Target, an MmcQ/YjbR family DNA-binding protein from Chloroflexota: MQHHLEEVSQELQSLFEIEVLHWPGVTTRQMFGYPSYQVKDRLFAFLVAGDVVLTQLRSADRESLARHHAIQKFKTGERELKYWVRITVKDKRDLGVVMPFVRKSYEIALARALDK

Starting antibody Fv, heavy and light variable domains: VH: QVQLVQSGAEVKKPGSSVKVSCKASGGTLSNLIIGWVRQAPGQGLEWVGSVFLKYGYPNYARKFQGRVTITADKSSNIAYMELTSLRFEDTAVYYCARIPKGDPRDFSKLFAIYMDVWGQGTTVTVSS VL: QSALTQPPSASGSPGQSVTISCTGTYNEDEYYRIGSWYQQHAGKVPKLMIFEDSKRPSGVPDRFSGSKSGNTASLTVSGLQAEDEADYYCSSVVSEKFEIVFGGGTKLTVL

This is the structural model for those sequences.
């Protein structure tokens, strides 16, 4: 079980990064052992155990994603992070469904960083 | 029980570098994150950065970016913190500490980060 | 512009309760989870007293309790004893930067 999850996650992480690291201004840093992705120092995504977490999605985009893929709202302690959504990505097809929303999270983060 | 033993005190000149070691022993050592915290005389605690020991992946506080390098030797379970271009204000006690890495699927605890085991501290004095 | 604000000092007499606050500057897109507290006696290493908001490590007496409401975490020391005289630091992670921050510390004096 764990070996299969790690292998799929590593492959999907590689495919994710091949796409995302070419987007203008993207940087990566480790978030306590998890890869995270920023544009102009604003976080837009990170990867946890085969899941993609998007941190900039507005409700319309989250609802659109939910019609095509199971999502989980993100909560830490008692507070829900309203722009955060967690998506389990099982394979390359799932990643293809999710990637337009990763791009949207990036675009929102970039627009917000340029506003200030 | 995980124990963290640090290298000894150092006296350094301004502009030089210091490399502090932190050896983890005992207990379960896989998936261990070592954090680095410093405390200048009479001051509070200040985050420096961390390393995920298994893969050597560092994370640096913005204040120290460009001057700090945090590395790991997973075969010996030693983390290192190197600070370059030392200044008088870098005089401090430098602590390493364990950050437990919980189940990655328990997102309710993602930001409940804590340091439960501390090294004894390494005093670094920067003086002419 | 995120910071953790603690009172610089607090005091109480033996047997009383003292509460130390820790308030994060809230940015609409940032979250502070002020989930841990550290005790430091003079000249000693810090010791974890509270983690995950309200949990105590083994060996920490139950007269130390943690709680939070909104962006404010609280450490309550009940049944105050002389050995509780120390500096206390809250700590959090800044969500978008994944940096650990500490409060400025509170010197607790037992009168």
């Amino acid at each position: 079980m764990q070996h299969h999850l790690e292998e799929v996650s590593q492959e999907l992480q590689s495919l994710f990064e091949i796409e995302v690291l070419h987007w203008p201004g993207v940087t990566t840093r480790q978030m306590f052992g998890y890869p995270s992705y920023q544009v102009k120092d604003r976080l837009f995504a990170f990867l946890v155990a085969g899941d993609v977490v998007l941190t900039q999605l507005r409700s319309a985009d989250r609802e659109s994603l939910a019609r095509h893929h199971a999502i989980q709202k993100f909560k830490t302690g008692e507070r829900e992070l309203k722009y955060w959504v967690r998506i389990t990505v099982k394979d390359k097809r799932d990643l293809g469904v999710v990637m337009p929303f990763v791009r949207k999270s990036y675009e929102i983060a970039l627009a917000r960083a340029l506003d200030k | 029980q995980v124990q963290l033993v640090q290298s000894g005190a150092e006296v350094k000149k301004p502009g030089s570098s210091v490399k502090v070691s932190c050896k983890a022993s005992g207990g379960t050592l896989s998936n261990l994150i070592i954090g680095w915290v410093r405390q200048a005389p009479g001051q509070g605690l200040e985050w420096v950065g961390s390393v995920f020991l298994k893969y050597g992946y560092p994370n640096y506080a913005r204040k120290f970016q460009g001057r700090v390098t945090i590395t790991a030797d997973k075969s010996s379970n030693i983390a290192y913190m190197e600070l370059t271009s030392l200044r008088f204000e870098d005089t401090a006690v430098y602590y390493c500490a364990r950050i437990p890495k919980g189940d990655p699927r328990d997102f309710s605890k993602l930001f409940a980060i804590y340091m439960d085991v501390w090294g004894q501290g390494t005093t670094v004095t920067v003086s002419s | 512009q995120s910071a953790l604000t603690q009172p610089p000092s607090a005091s109480g007499s033996p047997g009383q309760s003292v509460t130390i606050s820790c308030t994060g500057t809230y940015n609409e897109d940032e979250y502070y989870r002020i989930g841990s507290w550290y005790q430091q006696h003079a000249g000693k290493v810090p010791k974890l007293m509270i983690f995950e908001d309200s949990k105590r490590p083994s060996g920490v007496p139950d007269r130390f309790s943690g709680s939070k409401s909104g962006n404010t975490a609280s450490l309550t020391v009940s049944g105050l004893q002389a050995e509780d005289e120390a500096d206390y630091y809250c700590s959090s992670v800044v969500s978008e930067k994944f940096e650990i921050v500490f409060g400025g510390g509170t010197k607790l004096t037992v009168l």

Numbering runs sequentially along each chain, and residues not marked heavy or light belong to the target. All structures and binding outcomes here come from computation, and none has been measured.

The site is a set of strands and loops rich in aromatic side chains. In the starting model, target Phe32 sits among heavy Ile33, Trp47, Ile99 and Ile113 and light Phe98 and Ile100. Heavy CDR3 lies across target Tyr34, Phe46, Val48, Phe74 and Trp84, while light Asp29 forms salt bridges with target Arg42 and Arg112.

Light Tyr26Gln is likely neutral for binding the target, relative to the starting design. Neither side chain makes a steady contact from this CDR1 position, so trading the ring for an amide appears to cost little. Heavy Pro104 picks up target Leu5, but the starting design remains the running best.

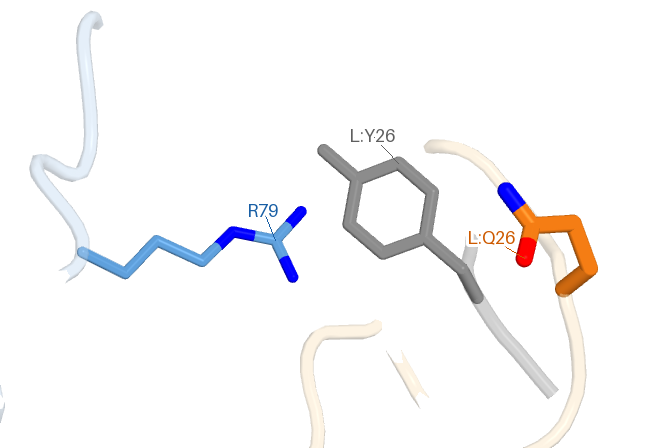
Light Tyr26Gln near target Arg79, with the old side chain in gray, the new one in orange and the target in blue. Only one of the repeated predictions is pictured each time, with dashes for its possible hydrogen bonds; the text goes by what most predictions agree on, which may be fewer bonds.

Honestly, the heavy Pro100Arg mutant looks like an improvement in the predictions. Neither residue has a lasting contact with the target from this CDR3 position. Next door, heavy Lys101 gains a hydrogen bond to the backbone of target Phe32, while packing on Ala49, Thr76 and Arg79 is lost elsewhere. Proline restricts the backbone, so removing it may let the loop settle differently, though that is an inference. This mutant becomes the running best.

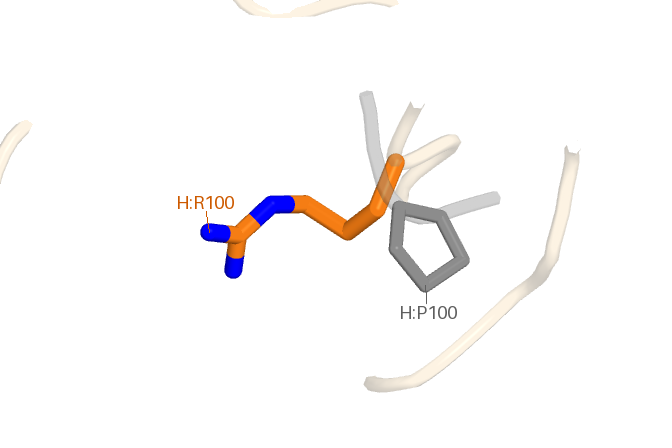
Heavy Pro100Arg, with no target residue close enough to be drawn.

If the binder undergoes heavy Ile33Phe, its complex with the target is expected to form about as readily. The CDR1 isoleucine packs against target Phe32, and the larger ring reaches Gly33 as well. However, heavy Phe52 lets go of Gly33 and heavy Lys101 of Tyr34, so the added bulk seems only to redistribute the packing. Heavy Ile33 stays.

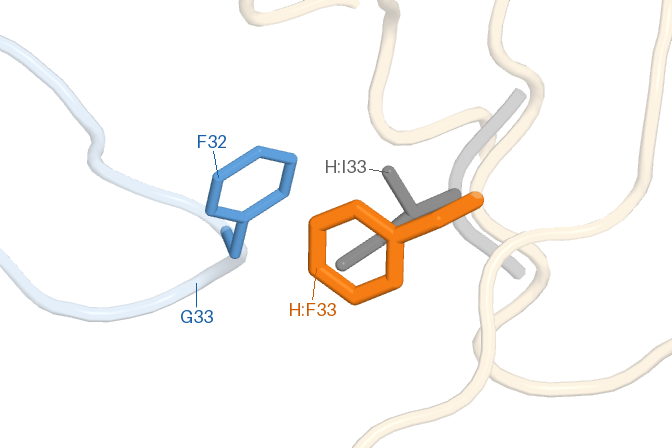
Heavy Ile33Phe with target Phe32 and Gly33.

Heavy Tyr57Thr/Tyr114Asn with light Glu96Ser is likely neutral for binding, relative to the running best. Heavy Thr57 rests on target Gln30 as the tyrosine does, and heavy Asn114 brushes Gln2 where the tyrosine has no steady partner. Light Glu96 only grazes Leu43, Gln56 and Trp84 in the running best, and serine still grazes Leu43. Light Tyr31 regains Arg79. Little of substance seems to change, and the set is dropped.

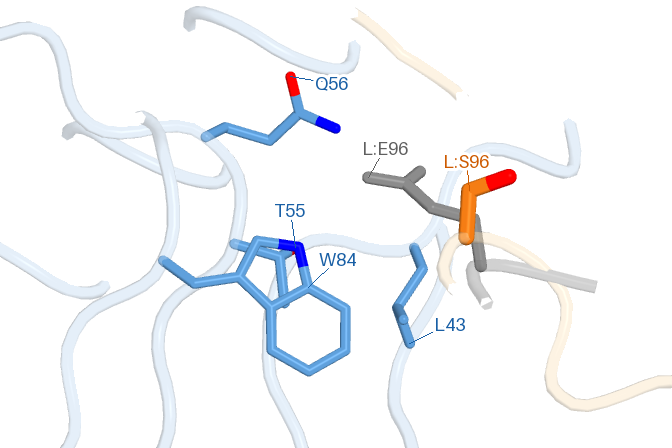
Light Glu96Ser with target Leu43, Thr55, Gln56 and Trp84.

On its own, the heavy Tyr57Thr mutant looks like a wash in the predictions. Both side chains lean on target Gln30 from CDR2, which suggests that this contact does not need an aromatic ring. The running best is unchanged.

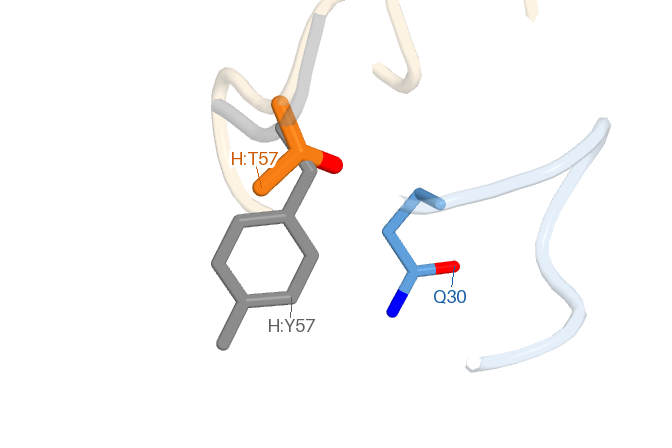
Heavy Tyr57Thr beside target Gln30.

With heavy Phe52Glu/Arg105Ser and light Glu28Asp, the complex is predicted to form about as readily. Heavy position 52 trades packing on target Gly33 for a hydrogen bond to its backbone, a reasonable exchange since glycine leaves the main chain accessible. Heavy Ser105 keeps the arginine's faint touch on Arg86 but not on His3, and light Asp28 gives up marginal contacts with Lys82 and Tyr83. The salt bridge from heavy Arg62 to target Asp41 also goes. Gains and losses may cancel, and nothing is carried forward.

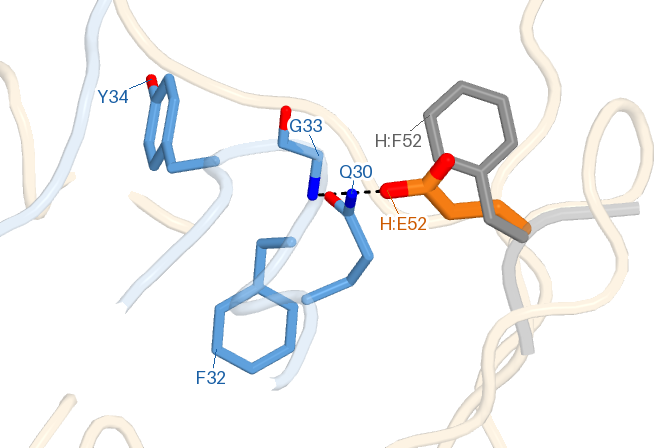
Heavy Phe52Glu with target Gln30, Phe32, Gly33 and Tyr34.

Heavy Ser108Gly is likely to leave binding where the running best has it. The CDR3 serine only skims target Phe74, and glycine has no steady contact, so this side chain appears to contribute little. The serine stays.

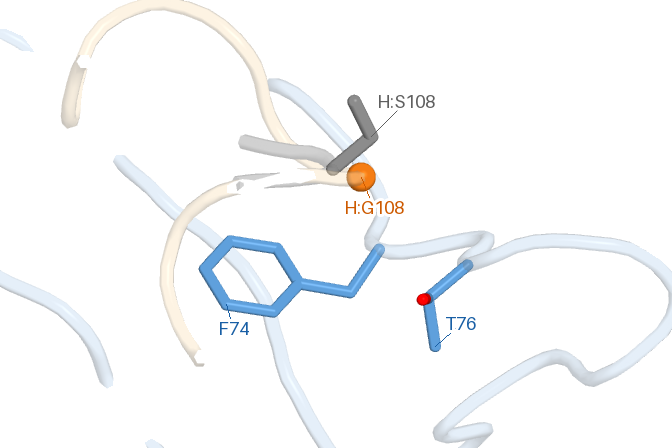
Heavy Ser108Gly near target Phe74 and Thr76.

The heavy Lys54Arg/Leu110Ile/Phe111Leu mutant looks like a step forward in predicted binding. Heavy position 54, in CDR2, stays clear of the target. In CDR3, heavy Ile110 keeps the leucine's partners, Tyr34, Phe46 and Val48, and heavy Leu111 packs on Trp84 as the phenylalanine does. The gains are elsewhere: heavy Phe107 adds Val53 and Trp84, and light Glu96 hydrogen-bonds to the backbone of Leu43. Reshaping the hydrophobic side chains may let the loop seat more closely, but no single substitution can be credited. All three enter the running best.

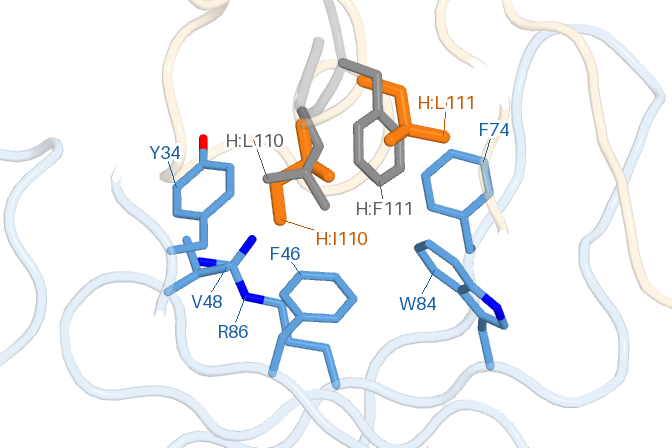
Heavy Leu110Ile/Phe111Leu with target Tyr34, Phe46, Val48, Phe74, Trp84 and Arg86.

If the binder undergoes heavy Ile110His and light Tyr26Val/Phe98His, the complex is predicted to form far less readily. Heavy His110 keeps target Phe46 and finds Phe74, but loses Tyr34 and Val48. Light Phe98, in CDR3, spans Met31, Phe32, Tyr34, Phe46 and Trp84, whereas histidine meets only Met31 and Leu43. In the current running best, light Tyr26 packs on Arg79 and hydrogen-bonds to the Glu80 backbone, and valine does neither.

The binder shifts on the target, and heavy Phe107 leaves Val53, Lys73 and Trp84. Heavy Pro104 reaches Val48 and heavy Arg105 pairs with Glu6, evidently without making up the loss. Polar imidazoles on a hydrophobic surface are a plausible cause, although the three substitutions are not separated. The mutant is discarded.

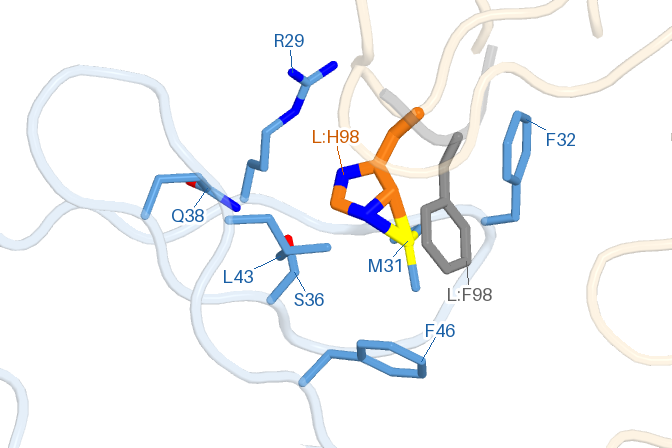
Light Phe98His with target Arg29, Met31, Phe32, Ser36, Gln38, Leu43 and Phe46.

Heavy Ser30Gly/Phe107Trp/Leu111Ile is likely detrimental to binding, relative to the running best. Heavy position 30 has no steady contact either way. Heavy Phe107 lies against target Val53, Gln72, Lys73, Phe74, Trp84 and Arg86, while tryptophan keeps only Gln72 and Arg86, adding a hydrogen bond to Gln72. Heavy Ile111 meets Phe74 in place of Trp84. Light Glu96 swaps its Leu43 bond for a salt bridge with Arg42, and light Glu28 stops packing on Lys82. The indole may be too large, or the branched isoleucine poorly shaped for Trp84, or both. The set is dropped.

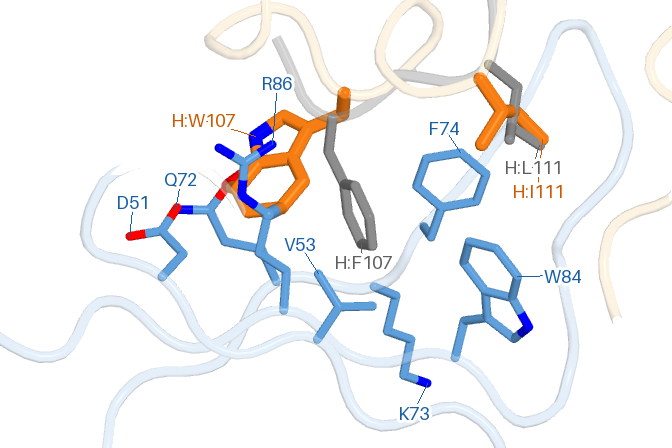
Heavy Phe107Trp/Leu111Ile with target Asp51, Val53, Gln72, Lys73, Phe74, Trp84 and Arg86.

Honestly, the heavy Tyr57Phe mutant looks like a wash by prediction. The ring still packs on target Gln30, so the hydroxyl seems dispensable, in keeping with the threonine result. Light Glu96 loses its bond to Leu43 at no evident cost. The tyrosine stays.

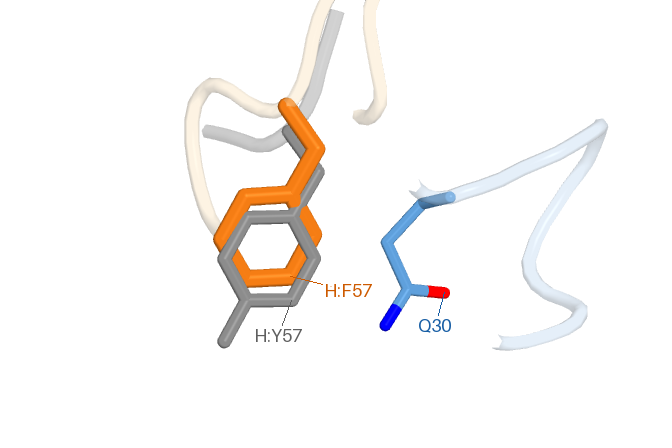
Heavy Tyr57Phe beside target Gln30.

After light Ile100Val, the complex is expected to form about as readily. The shorter CDR3 side chain only grazes target Phe32, perhaps tolerably because other residues still surround that ring. Light Ser95 gains Leu81, while light Glu28 loses Lys82 and light Glu96 its Leu43 bond. The running best stands.

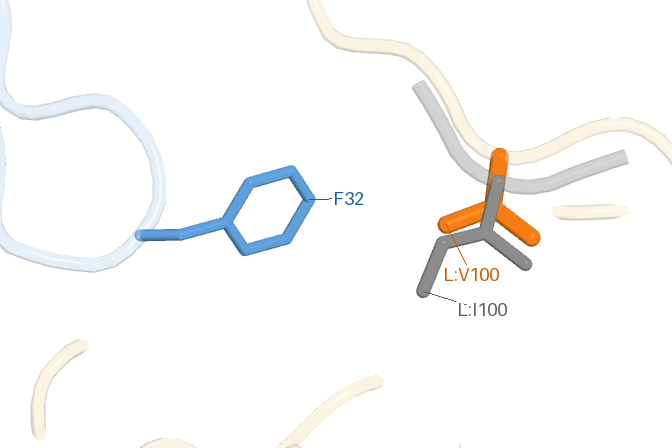
Light Ile100Val beside target Phe32.

Heavy Ile110Leu with light Glu28Asp/Lys97Tyr is likely neutral for binding, relative to the running best. The restored heavy leucine covers the same Tyr34, Phe46 and Val48, suggesting that either isomer fits. Light Asp28 still packs on Tyr83 but lacks the glutamate's hydrogen bond to it and its salt bridge with Lys82. Light position 97 binds target Arg29 through its own backbone, a bond that tyrosine preserves. The heavy Arg62 salt bridge and the light Glu96 hydrogen bond also lapse, so these polar links appear to matter little. None of the substitutions is kept.

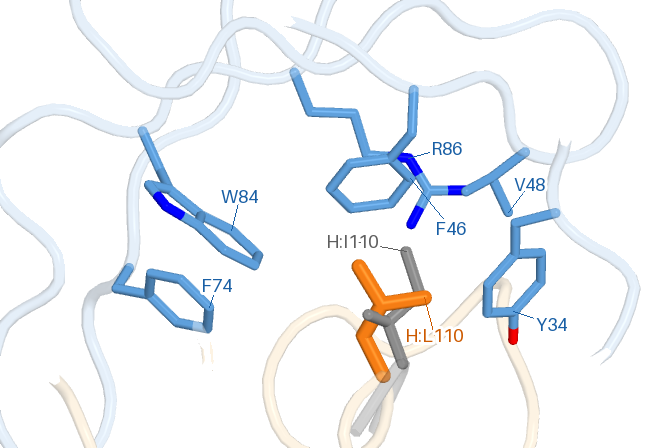
Heavy Ile110Leu with target Tyr34, Phe46, Val48, Phe74, Trp84 and Arg86.

The mutant combining heavy Lys101Arg and light Glu28Leu/Lys97Ser looks level with the running best in the predictions. Heavy Arg101 keeps the hydrogen bond to the Phe32 backbone and the packing on Tyr34, and packs on Leu5 instead of Phe32. Light Leu28 retains only packing on Tyr83, and light Ser97 merely brushes Arg29 and Met31. Heavy Arg62 again loses Asp41. Solvent-exposed salt bridges often contribute little, which may explain the tolerance. This set is also left behind.

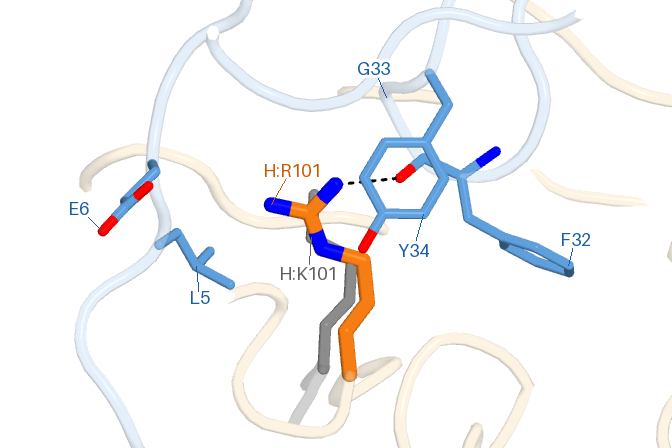
Heavy Lys101Arg with target Leu5, Glu6, Phe32, Gly33 and Tyr34.

If the binder undergoes heavy Asn31His/Pro104Gln and light Ser95Tyr, the complex is predicted to form about as readily. Heavy His31 reaches target Glu7, where asparagine has no steady partner. Heavy Gln104 keeps the proline's backbone bond to Arg86, packs on Leu5 and Val48, and hydrogen-bonds to the Glu6 backbone. Light Tyr95 adds Phe74 and Leu81 to the serine's Trp84. Further contacts appear with Met31, Leu5 and Tyr34, while light Glu28 loses Lys82 and light Glu96 its Leu43 bond. The contacts do not explain why this broader interface brings no gain, and the running best stays.

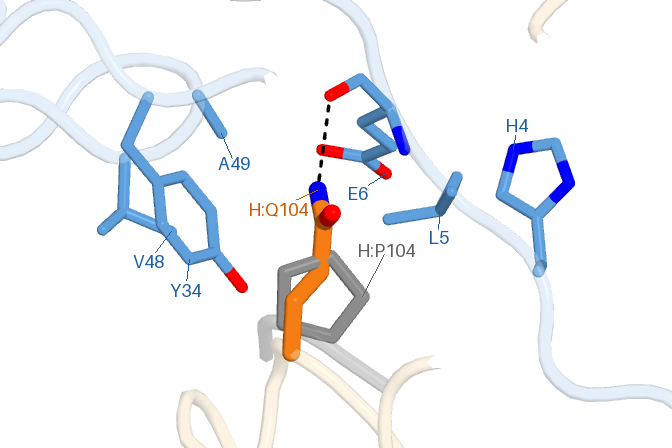
Heavy Pro104Gln with target His4, Leu5, Glu6, Tyr34, Val48 and Ala49.

The overall best design carries heavy Lys54Arg/Pro100Arg/Leu110Ile/Phe111Leu and the original light chain. It is predicted to bind far better than the start, with moderate confidence in the modelled interface.

Final sequence: VH: QVQLVQSGAEVKKPGSSVKVSCKASGGTLSNLIIGWVRQAPGQGLEWVGSVFLRYGYPNYARKFQGRVTITADKSSNIAYMELTSLRFEDTAVYYCARIRKGDPRDFSKILAIYMDVWGQGTTVTVSS VL: QSALTQPPSASGSPGQSVTISCTGTYNEDEYYRIGSWYQQHAGKVPKLMIFEDSKRPSGVPDRFSGSKSGNTASLTVSGLQAEDEADYYCSSVVSEKFEIVFGGGTKLTVL

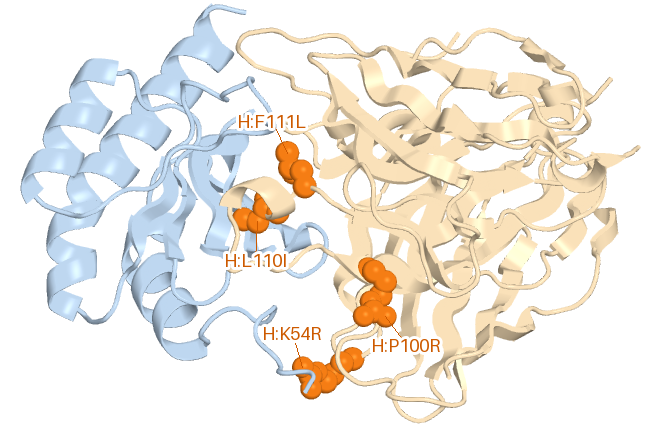
The final complex, with the target in pale blue, the binder in pale orange and the side chains that differ from the start as orange spheres.

The predictions favor a binder that encloses target Phe32 in hydrophobic side chains and covers the surface formed by Tyr34, Phe46, Val48 and Trp84. That means phenylalanine at light 98 and heavy 107, isoleucine or leucine at heavy 110, and leucine at heavy 111, though the evidence comes from combined substitutions. They also favor arginine over proline at heavy 100, alongside a lysine or arginine at heavy 101 that hydrogen-bonds to the Phe32 backbone. Light Asp29 pairs with Arg42 and Arg112 in both the starting and final models, but is never varied.

Heavy 57 and 108 and light 28 and 97 appear permissive, and extra peripheral contacts bring no predicted benefit. The combinations to avoid are histidines at heavy 110 and light 98 with valine at light 26, and tryptophan at heavy 107 with isoleucine at heavy 111, both of which strip packing from the target's aromatic surface.